Swaps in a minibinder against an Acidimicrobiales thioesterase

Target, a thioesterase from Acidimicrobiales: MVCFDDAIESWMDFIGLGRPHREVHAVTTFSAQNHVTYVREVQEGANLKVTTQLLGFDWKRVHAIQVMWNVDENFIAATCEVMSLHVSEETRRVSEMDESAYSRLTEIWASHKELEVPDQVGQTMSVPGWPPSSP

Starting binder: GKSLAEMSIEELIEYAEKNPAERVNILFLIAMRAKREGGFTEEQLERARKLLEEVLEQAKKEGSPLANQIEEALKNGEGMDKFEFLLRLRRRQ

Computed backbone of the complex, before any changes:
Amino acid sequence: MVCFDDAIESWMDFIGLGRPHREVHAVTTFSAQNHVTYVREVQEGANLKVTTQLLGFDWKRVHAIQVMWNVDENFIAATCEVMSLHVSEETRRVSEMDESAYSRLTEIWASHKELEVPDQVGQTMSVPGWPPSSP
Amino acid sequence: GKSLAEMSIEELIEYAEKNPAERVNILFLIAMRAKREGGFTEEQLERARKLLEEVLEQAKKEGSPLANQIEEALKNGEGMDKFEFLLRLRRRQ
């Protein structure tokens, strides 16, 4: 999770909701949901990189999937699907982002809309056949 | 190229005409800027109305819940009022 924490901050900087912006505008960005999937174990010292793909957004929310790659062996090690909320520190409630961030997200969506969506997006957790059948 | 934040209303309309997937997002930006500028000029309004009609047809084909809101706005609103639902939707999202 630590590598994903660094990646989410970089993502917020990239979309114009980084710490300098948040401090000036009295905003926090809150990761309301995270769904982490560990796909394949990596060796100590592996060269890892995290990419972020935009899945959707509105004026208050940003939905993304972060993918941790083992670059040396060319496989996906883990994913983190995240729902981020834009929150006003003044009201302590979900609030609209500014036009600048929304415009940047619109531009990013134009770039990301054709990307394949990783299989891990939208997965639920279950045990096959559970719960047991009732009489 | 020129960022969406730097574009005029006319440039935003042209962008949306060429980029169907982003039309709803651009309509929000257009509505906000027109509100800030005190409304649309006649030319802007005609072009924006046509764009809104195209988005309606797209929304109907896709089964989007936005279709009803757009249809009511086009039917009942006049001028800038056709776009006010976007400003309300922004606050309610």

All structures and effects on binding described here are computed, and none has been tested by experiment.

1. Problem: How does the binder mutant E22D/N25F/R91M compare with the starting design, our baseline? Solution: It is expected to reduce affinity sharply, and no reliable complex emerges. In the baseline, loop residue E22 forms a salt bridge with target K113, N25 in helix 2 hydrogen-bonds to target Y102, and R91 in helix 5 bonds through its backbone to target K60. Aspartate has less reach and phenylalanine cannot make that hydrogen bond, but the swaps' effects cannot be separated.

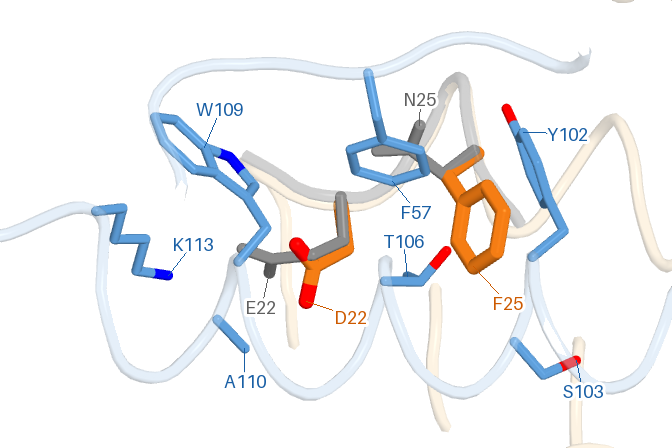
N25F and E22D overlaid on the baseline pose near target Y102, T106 and K113, with old side chains gray, new ones orange and target residues blue. In every panel, a dashed line is a polar contact in that particular model; the text goes by what most predictions agree on, which may be fewer bonds.

2. Problem: What does Q93R do at the binder's C-terminus? Solution: A large drop in affinity is expected. Q93 rests against target D58 and hydrogen-bonds with target W59 and K60 through backbone atoms. Arginine only grazes target K60 and R61, perhaps because it is long and shares their positive charge. Binder L4 also loses touch with target S103.

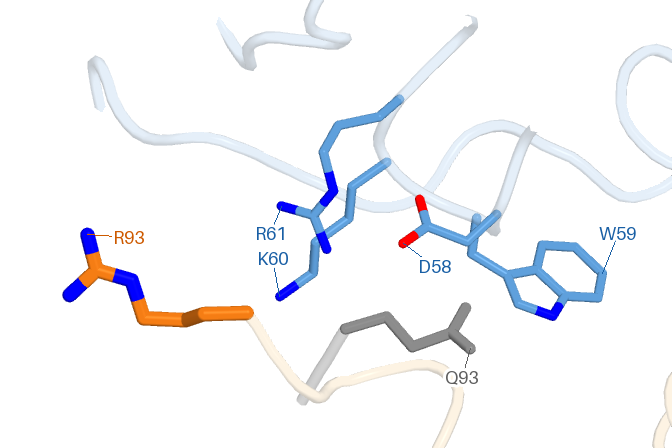
Q93R beside target D58, W59, K60 and R61.

3. Problem: How does E22F/R91E/Q93L fare? Solution: This mutant is expected to reduce affinity greatly. Its placement is uncertain, leaving no new contacts to inspect. Phenylalanine cannot keep E22's salt bridge to target K113, leucine lacks the amide with which Q93 bonds to the backbone of target W59, and R91E reverses a charge. Any of these could contribute.

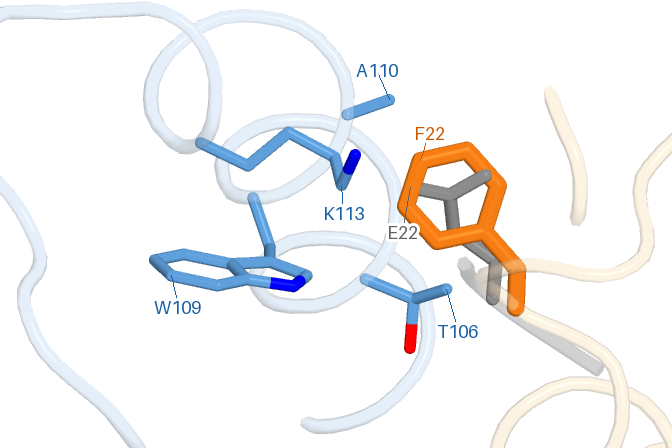
E22F with target T106, W109, A110 and K113.

4. Problem: What follows from M32F in helix 2? Solution: Expected affinity falls steeply. M32 lies against target W59 and E99, whereas the mutant has no dependable binding pose. A flexible methionine can probably mold itself to this surface in a way that a rigid ring cannot.

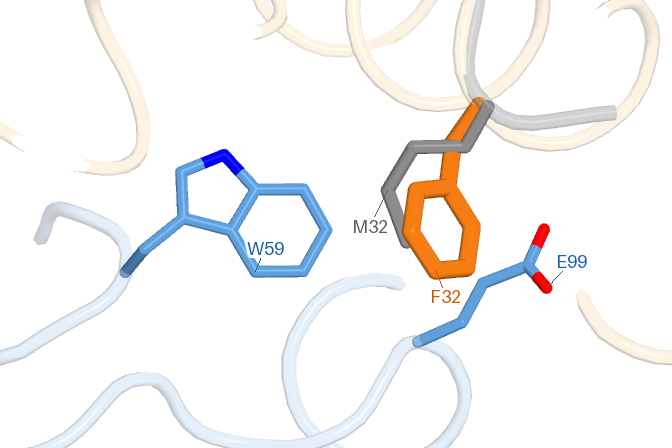
M32F next to target W59 and E99.

5. Problem: What is the effect of L29A/R92F/Q93R? Solution: The swaps are expected to reduce affinity substantially, and the complex cannot be modeled with confidence. Alanine removes most of the helix 2 side chain that covers target E99 and Y102, while R92 only brushes target K60 to begin with. Q93R is already costly alone, so this says little about the other two swaps.

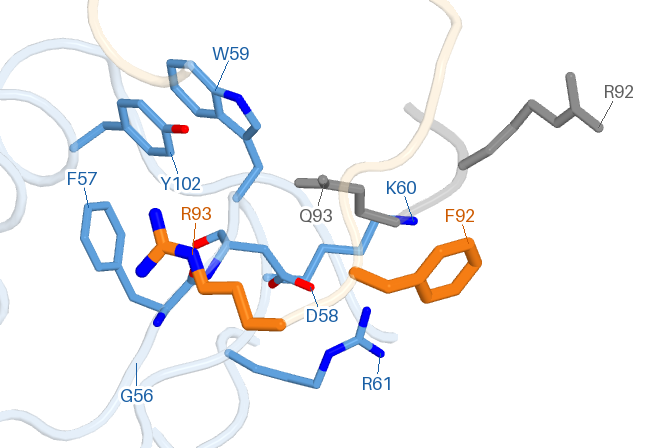
Q93R and R92F overlaid on the baseline pose near target D58, W59, K60 and R61.

6. Problem: Where does L4G/F28W/R92K stand? Solution: It falls far below the baseline in expected affinity, with no settled pose. Glycine strips away the loop side chain lying across target S103, T106 and E107. Tryptophan enlarges the helix 2 ring that meets target W59 and Y102. Lost packing and crowding are both plausible, and the milder R92K cannot be judged separately.

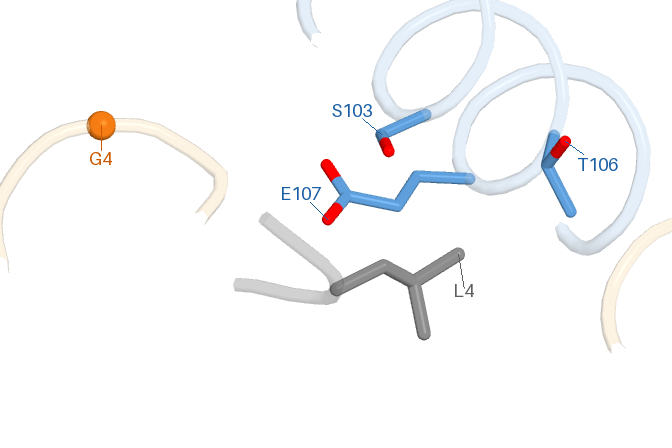
L4G overlaid on the baseline pose by target S103, T106 and E107.

7. Problem: Does R91Q in helix 5 make a difference? Solution: Affinity is expected to stay about the same. Glutamine keeps the hydrogen bond to target K60, which comes from the binder's backbone, so arginine's charge seems dispensable here. The baseline retains R91.

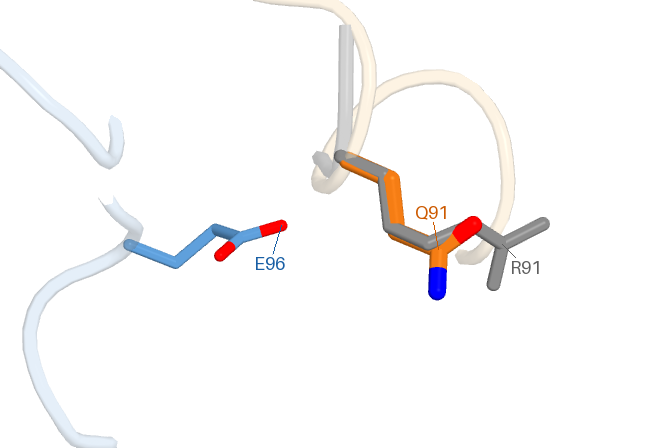
R91Q near target E96.

8. Problem: What happens with Y15H/L29Y/R33K? Solution: A major reduction in affinity is expected, and the binder finds no convincing position. Y15 in helix 1 hardly reaches target A110. Tyrosine adds bulk where L29 meets target E99 and Y102, and lysine keeps R33's charge but may not reproduce its salt bridge to target E99. The cause could lie with any of them.

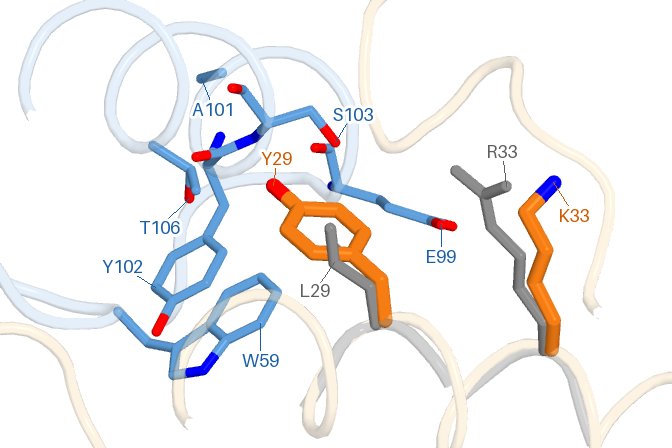
L29Y and R33K overlaid on the baseline pose near target E99, Y102 and S103.

9. Problem: How does the binder respond to S3D/F28H/L29F? Solution: The mutant is expected to reduce affinity severely and yields no trustworthy complex. Aspartate brings a negative charge to a loop position just grazing target E107. Histidine makes the ring facing target W59 and Y102 smaller and more polar, while phenylalanine enlarges its neighbor. These possible costs are not isolated here.

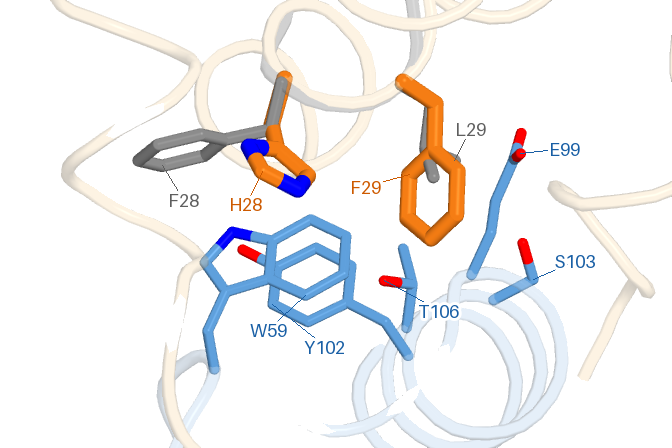
L29F and F28H overlaid on the baseline pose near target W59, E99 and Y102.

10. Problem: What comes of L4V/R33L/R36K? Solution: Expected affinity is far lower, and the pose is unresolved. In the baseline, R33 and R36 of helix 2 both form salt bridges with target E99. Leucine cannot do so, and lysine offers a different geometry. Valine also has less reach toward target T106 and E107, so the loss need not come from charge alone.

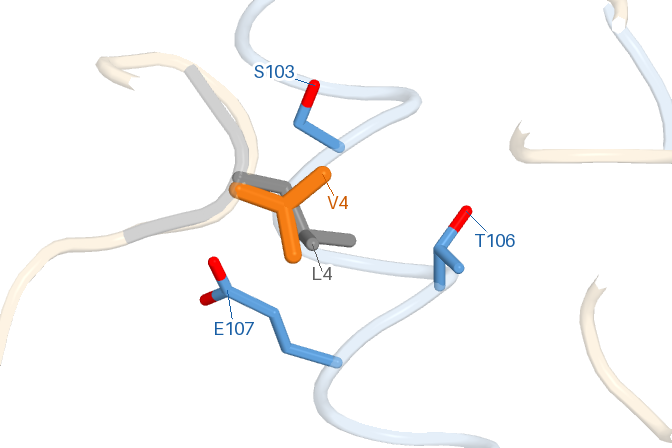
L4V overlaid on the baseline pose beside target S103, T106 and E107.

11. Problem: What about F28L/R33S/R36K, all in helix 2? Solution: Together they are expected to reduce affinity heavily. With no credible pose, the explanation is tentative. Leucine gives up aromatic packing against target W59 and Y102, while serine and lysine alter the arginines paired with target E99.

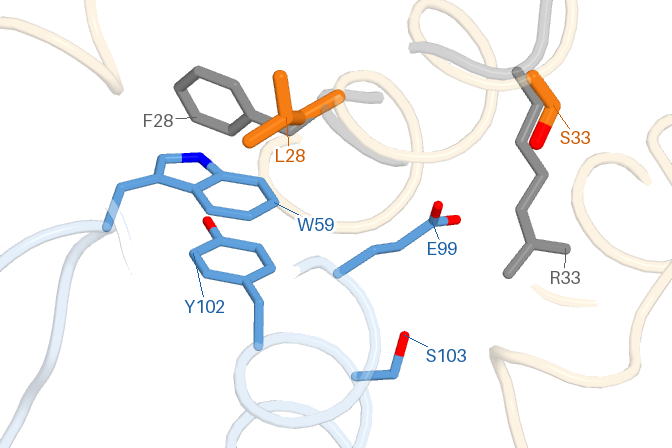
F28L and R33S overlaid on the baseline pose near target W59, E99 and Y102.

12. Problem: How does Q93E compare with the baseline? Solution: A large loss of affinity is expected. Glutamate has nearly glutamine's shape, but puts a negative charge close to target D58. The bonds to target W59 and K60 give way to a backbone bond with target R61, and binder A21 loses contact with target K113. Since arginine also fares badly, this site appears to suit a neutral amide.

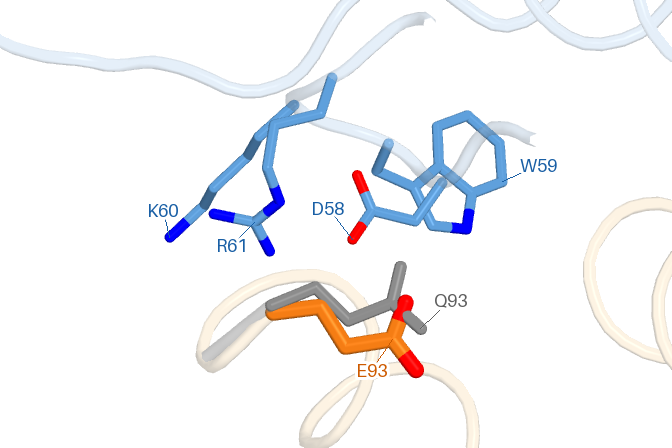
Q93E with target D58, W59, K60 and R61.

13. Problem: What does L29F do alone? Solution: It is expected to reduce affinity strongly, leaving the binder without a well-defined pose. Leucine's fit against target E99 and Y102 probably leaves little room for a ring. This swap could be enough to explain mutant 9, and it agrees with the result for the tyrosine-bearing mutant 8.

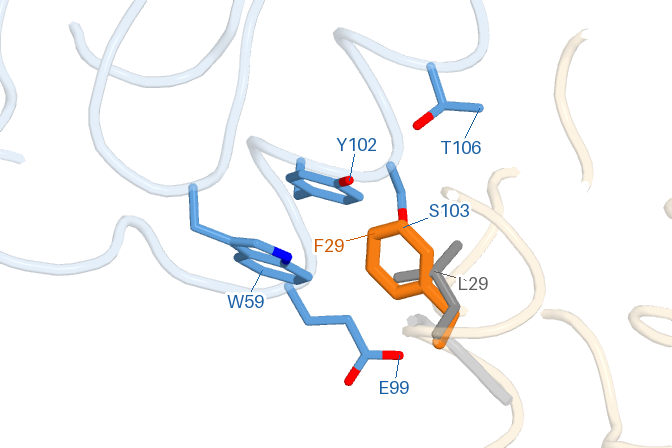
L29F overlaid on the baseline pose by target E99, Y102, S103 and T106.

14. Problem: What is the result of L4Y in the N-terminal loop? Solution: Expected affinity drops a long way. L4 covers target S103, T106 and E107 and bonds to the last through its backbone, but no firm arrangement is found with tyrosine. Its hydroxyl may be hard to accommodate, though the contacts cannot establish that.

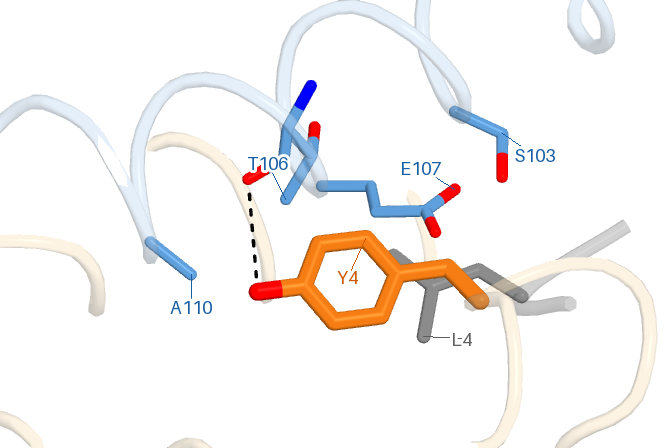
L4Y near target S103, T106, E107 and A110.

15. Problem: How does L4F/E22M/R92M perform? Solution: It is expected to enhance affinity and becomes the baseline. F4 keeps the packing against target T106 and E107 and the backbone bond, so a ring can fit here. M22 still meets target T106, W109 and A110, and trades the salt bridge to target K113 for packing. M92 makes no lasting contact. Elsewhere, binder L29 shifts from target E99 to T106, and binder N25 stops packing against target Y102. Binder R90 exchanges a hydrogen bond to the backbone of target M97 for a salt bridge with target E96. Nonpolar packing along the target helix may help, but no single swap can be credited.

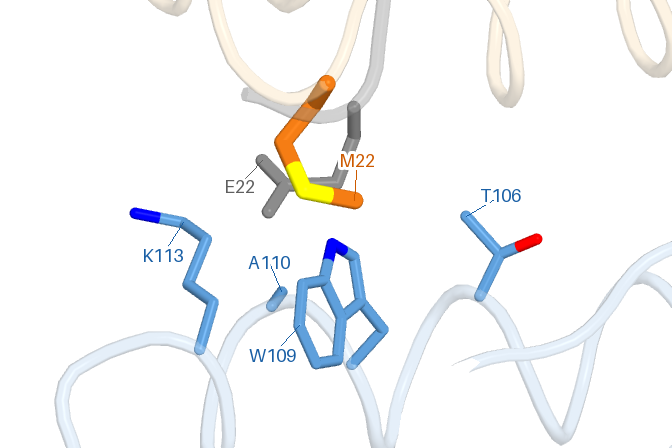
E22M with target T106, W109, A110 and K113.

16. Problem: What does R90L in helix 5 do to this baseline? Solution: The swap is expected to reduce affinity. R90 lies against target W59 and E96 and pairs with the latter's charge, while leucine holds no steady contact. The binder also loses N25's hydrogen bond to target Y102 and some packing by A21 and M22, despite new packing by N25, L29 and M32. Arginine's length and polar tip probably help seat the binder.

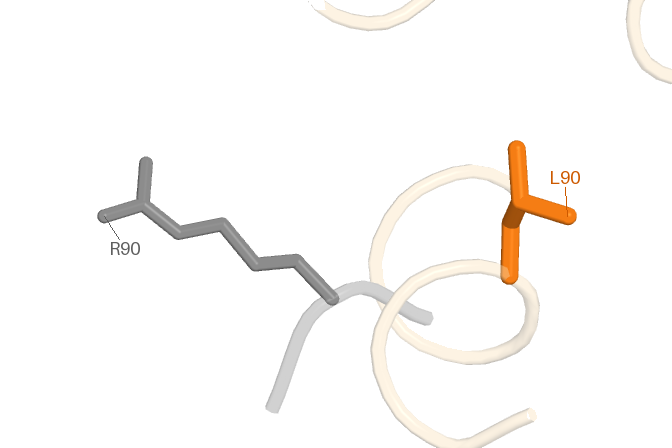
R90L, with the earlier binder overlaid on the new pose and no target residue near enough to draw.

17. Problem: What changes with M22T? Solution: An enhancement of affinity is expected, and this mutant is carried forward as the baseline. Threonine keeps contact with target T106 and A110 but no longer reaches target W109 or K113. Binder A21 gains a backbone hydrogen bond to target W109, and binder N25 now packs against target F57 and Y102. The smaller side chain may let the loop settle closer, outweighing the loss of binder L29's contact with target T106 and binder R90's salt bridge to target E96.

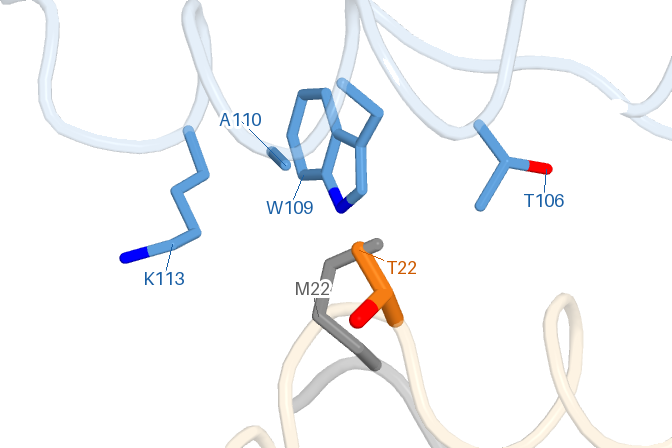
M22T beside target T106, W109, A110 and K113.

18. Problem: How does F4M/A5N/I26K fare against this baseline? Solution: It is expected to reduce affinity drastically, with no reliable docking. Methionine replaces the ring lying against target T106 and E107, and asparagine enlarges a loop residue that only skims target S103 and E107. Lysine puts a charge where I26 of helix 2 touches target T106. Disturbed packing around that threonine is a plausible shared cause.

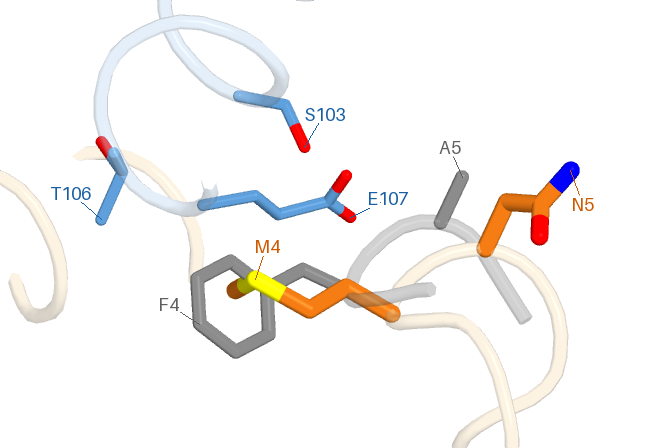
F4M and A5N overlaid on the baseline pose near target S103, T106 and E107.

19. Problem: What is the outcome of I26Q/R90E/Q93R? Solution: Expected affinity is much reduced, and the pose is uncertain. Glutamine makes the contact with target T106 more polar, and glutamate replaces the arginine resting on target W59, near acidic target E96. Q93R is costly alone in the starting design and could account for the result here too.

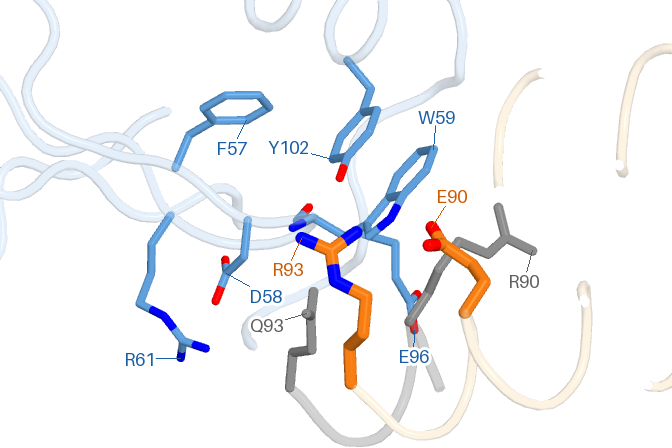
Q93R and R90E overlaid on the baseline pose near target D58, W59, R61 and E96.

The best design is mutant 17, which carries L4F/E22T/R92M relative to the start. It has a confidently modeled interface and is expected to enhance affinity greatly over the starting binder.

Final binder: GKSFAEMSIEELIEYAEKNPATRVNILFLIAMRAKREGGFTEEQLERARKLLEEVLEQAKKEGSPLANQIEEALKNGEGMDKFEFLLRLRRMQ

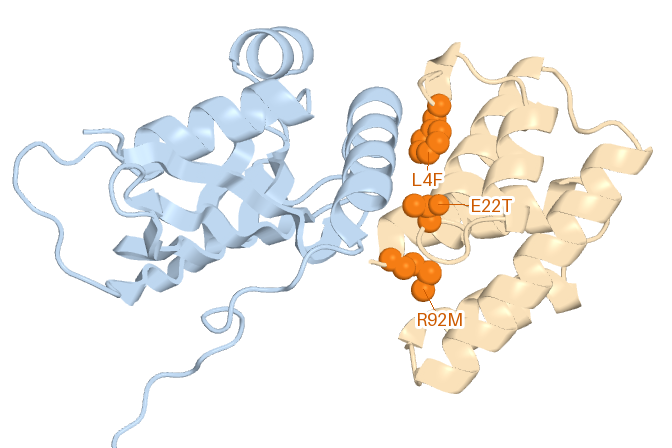
The final complex, with the target pale blue, the binder pale orange and side chains that differ from the start as orange spheres.

Against this target, the predictions favor a mostly nonpolar surface around target W59, Y102 and T106, supplied by binder F4, I26, F28, L29 and M32. Leucine at 29 and methionine at 32 are each preferred to phenylalanine. Position 4 accepts leucine or phenylalanine, while tyrosine is disfavored. At 22, a compact threonine is preferred to methionine, and no salt bridge to target K113 appears necessary.

Polar contacts border this surface: binder N25 bonds to target Y102, binder R36 pairs with target E99, and the backbones of binder F4, A21 and R91 bond to target E107, W109 and K60, respectively. Support for keeping N25, I26, F28 and R36 comes only from their contacts and from combined swaps. Near target D58, W59 and K60, the predictions favor arginine over leucine at binder position 90, allow glutamine at 91, and favor a neutral glutamine at 93, where charge of either sign is best avoided.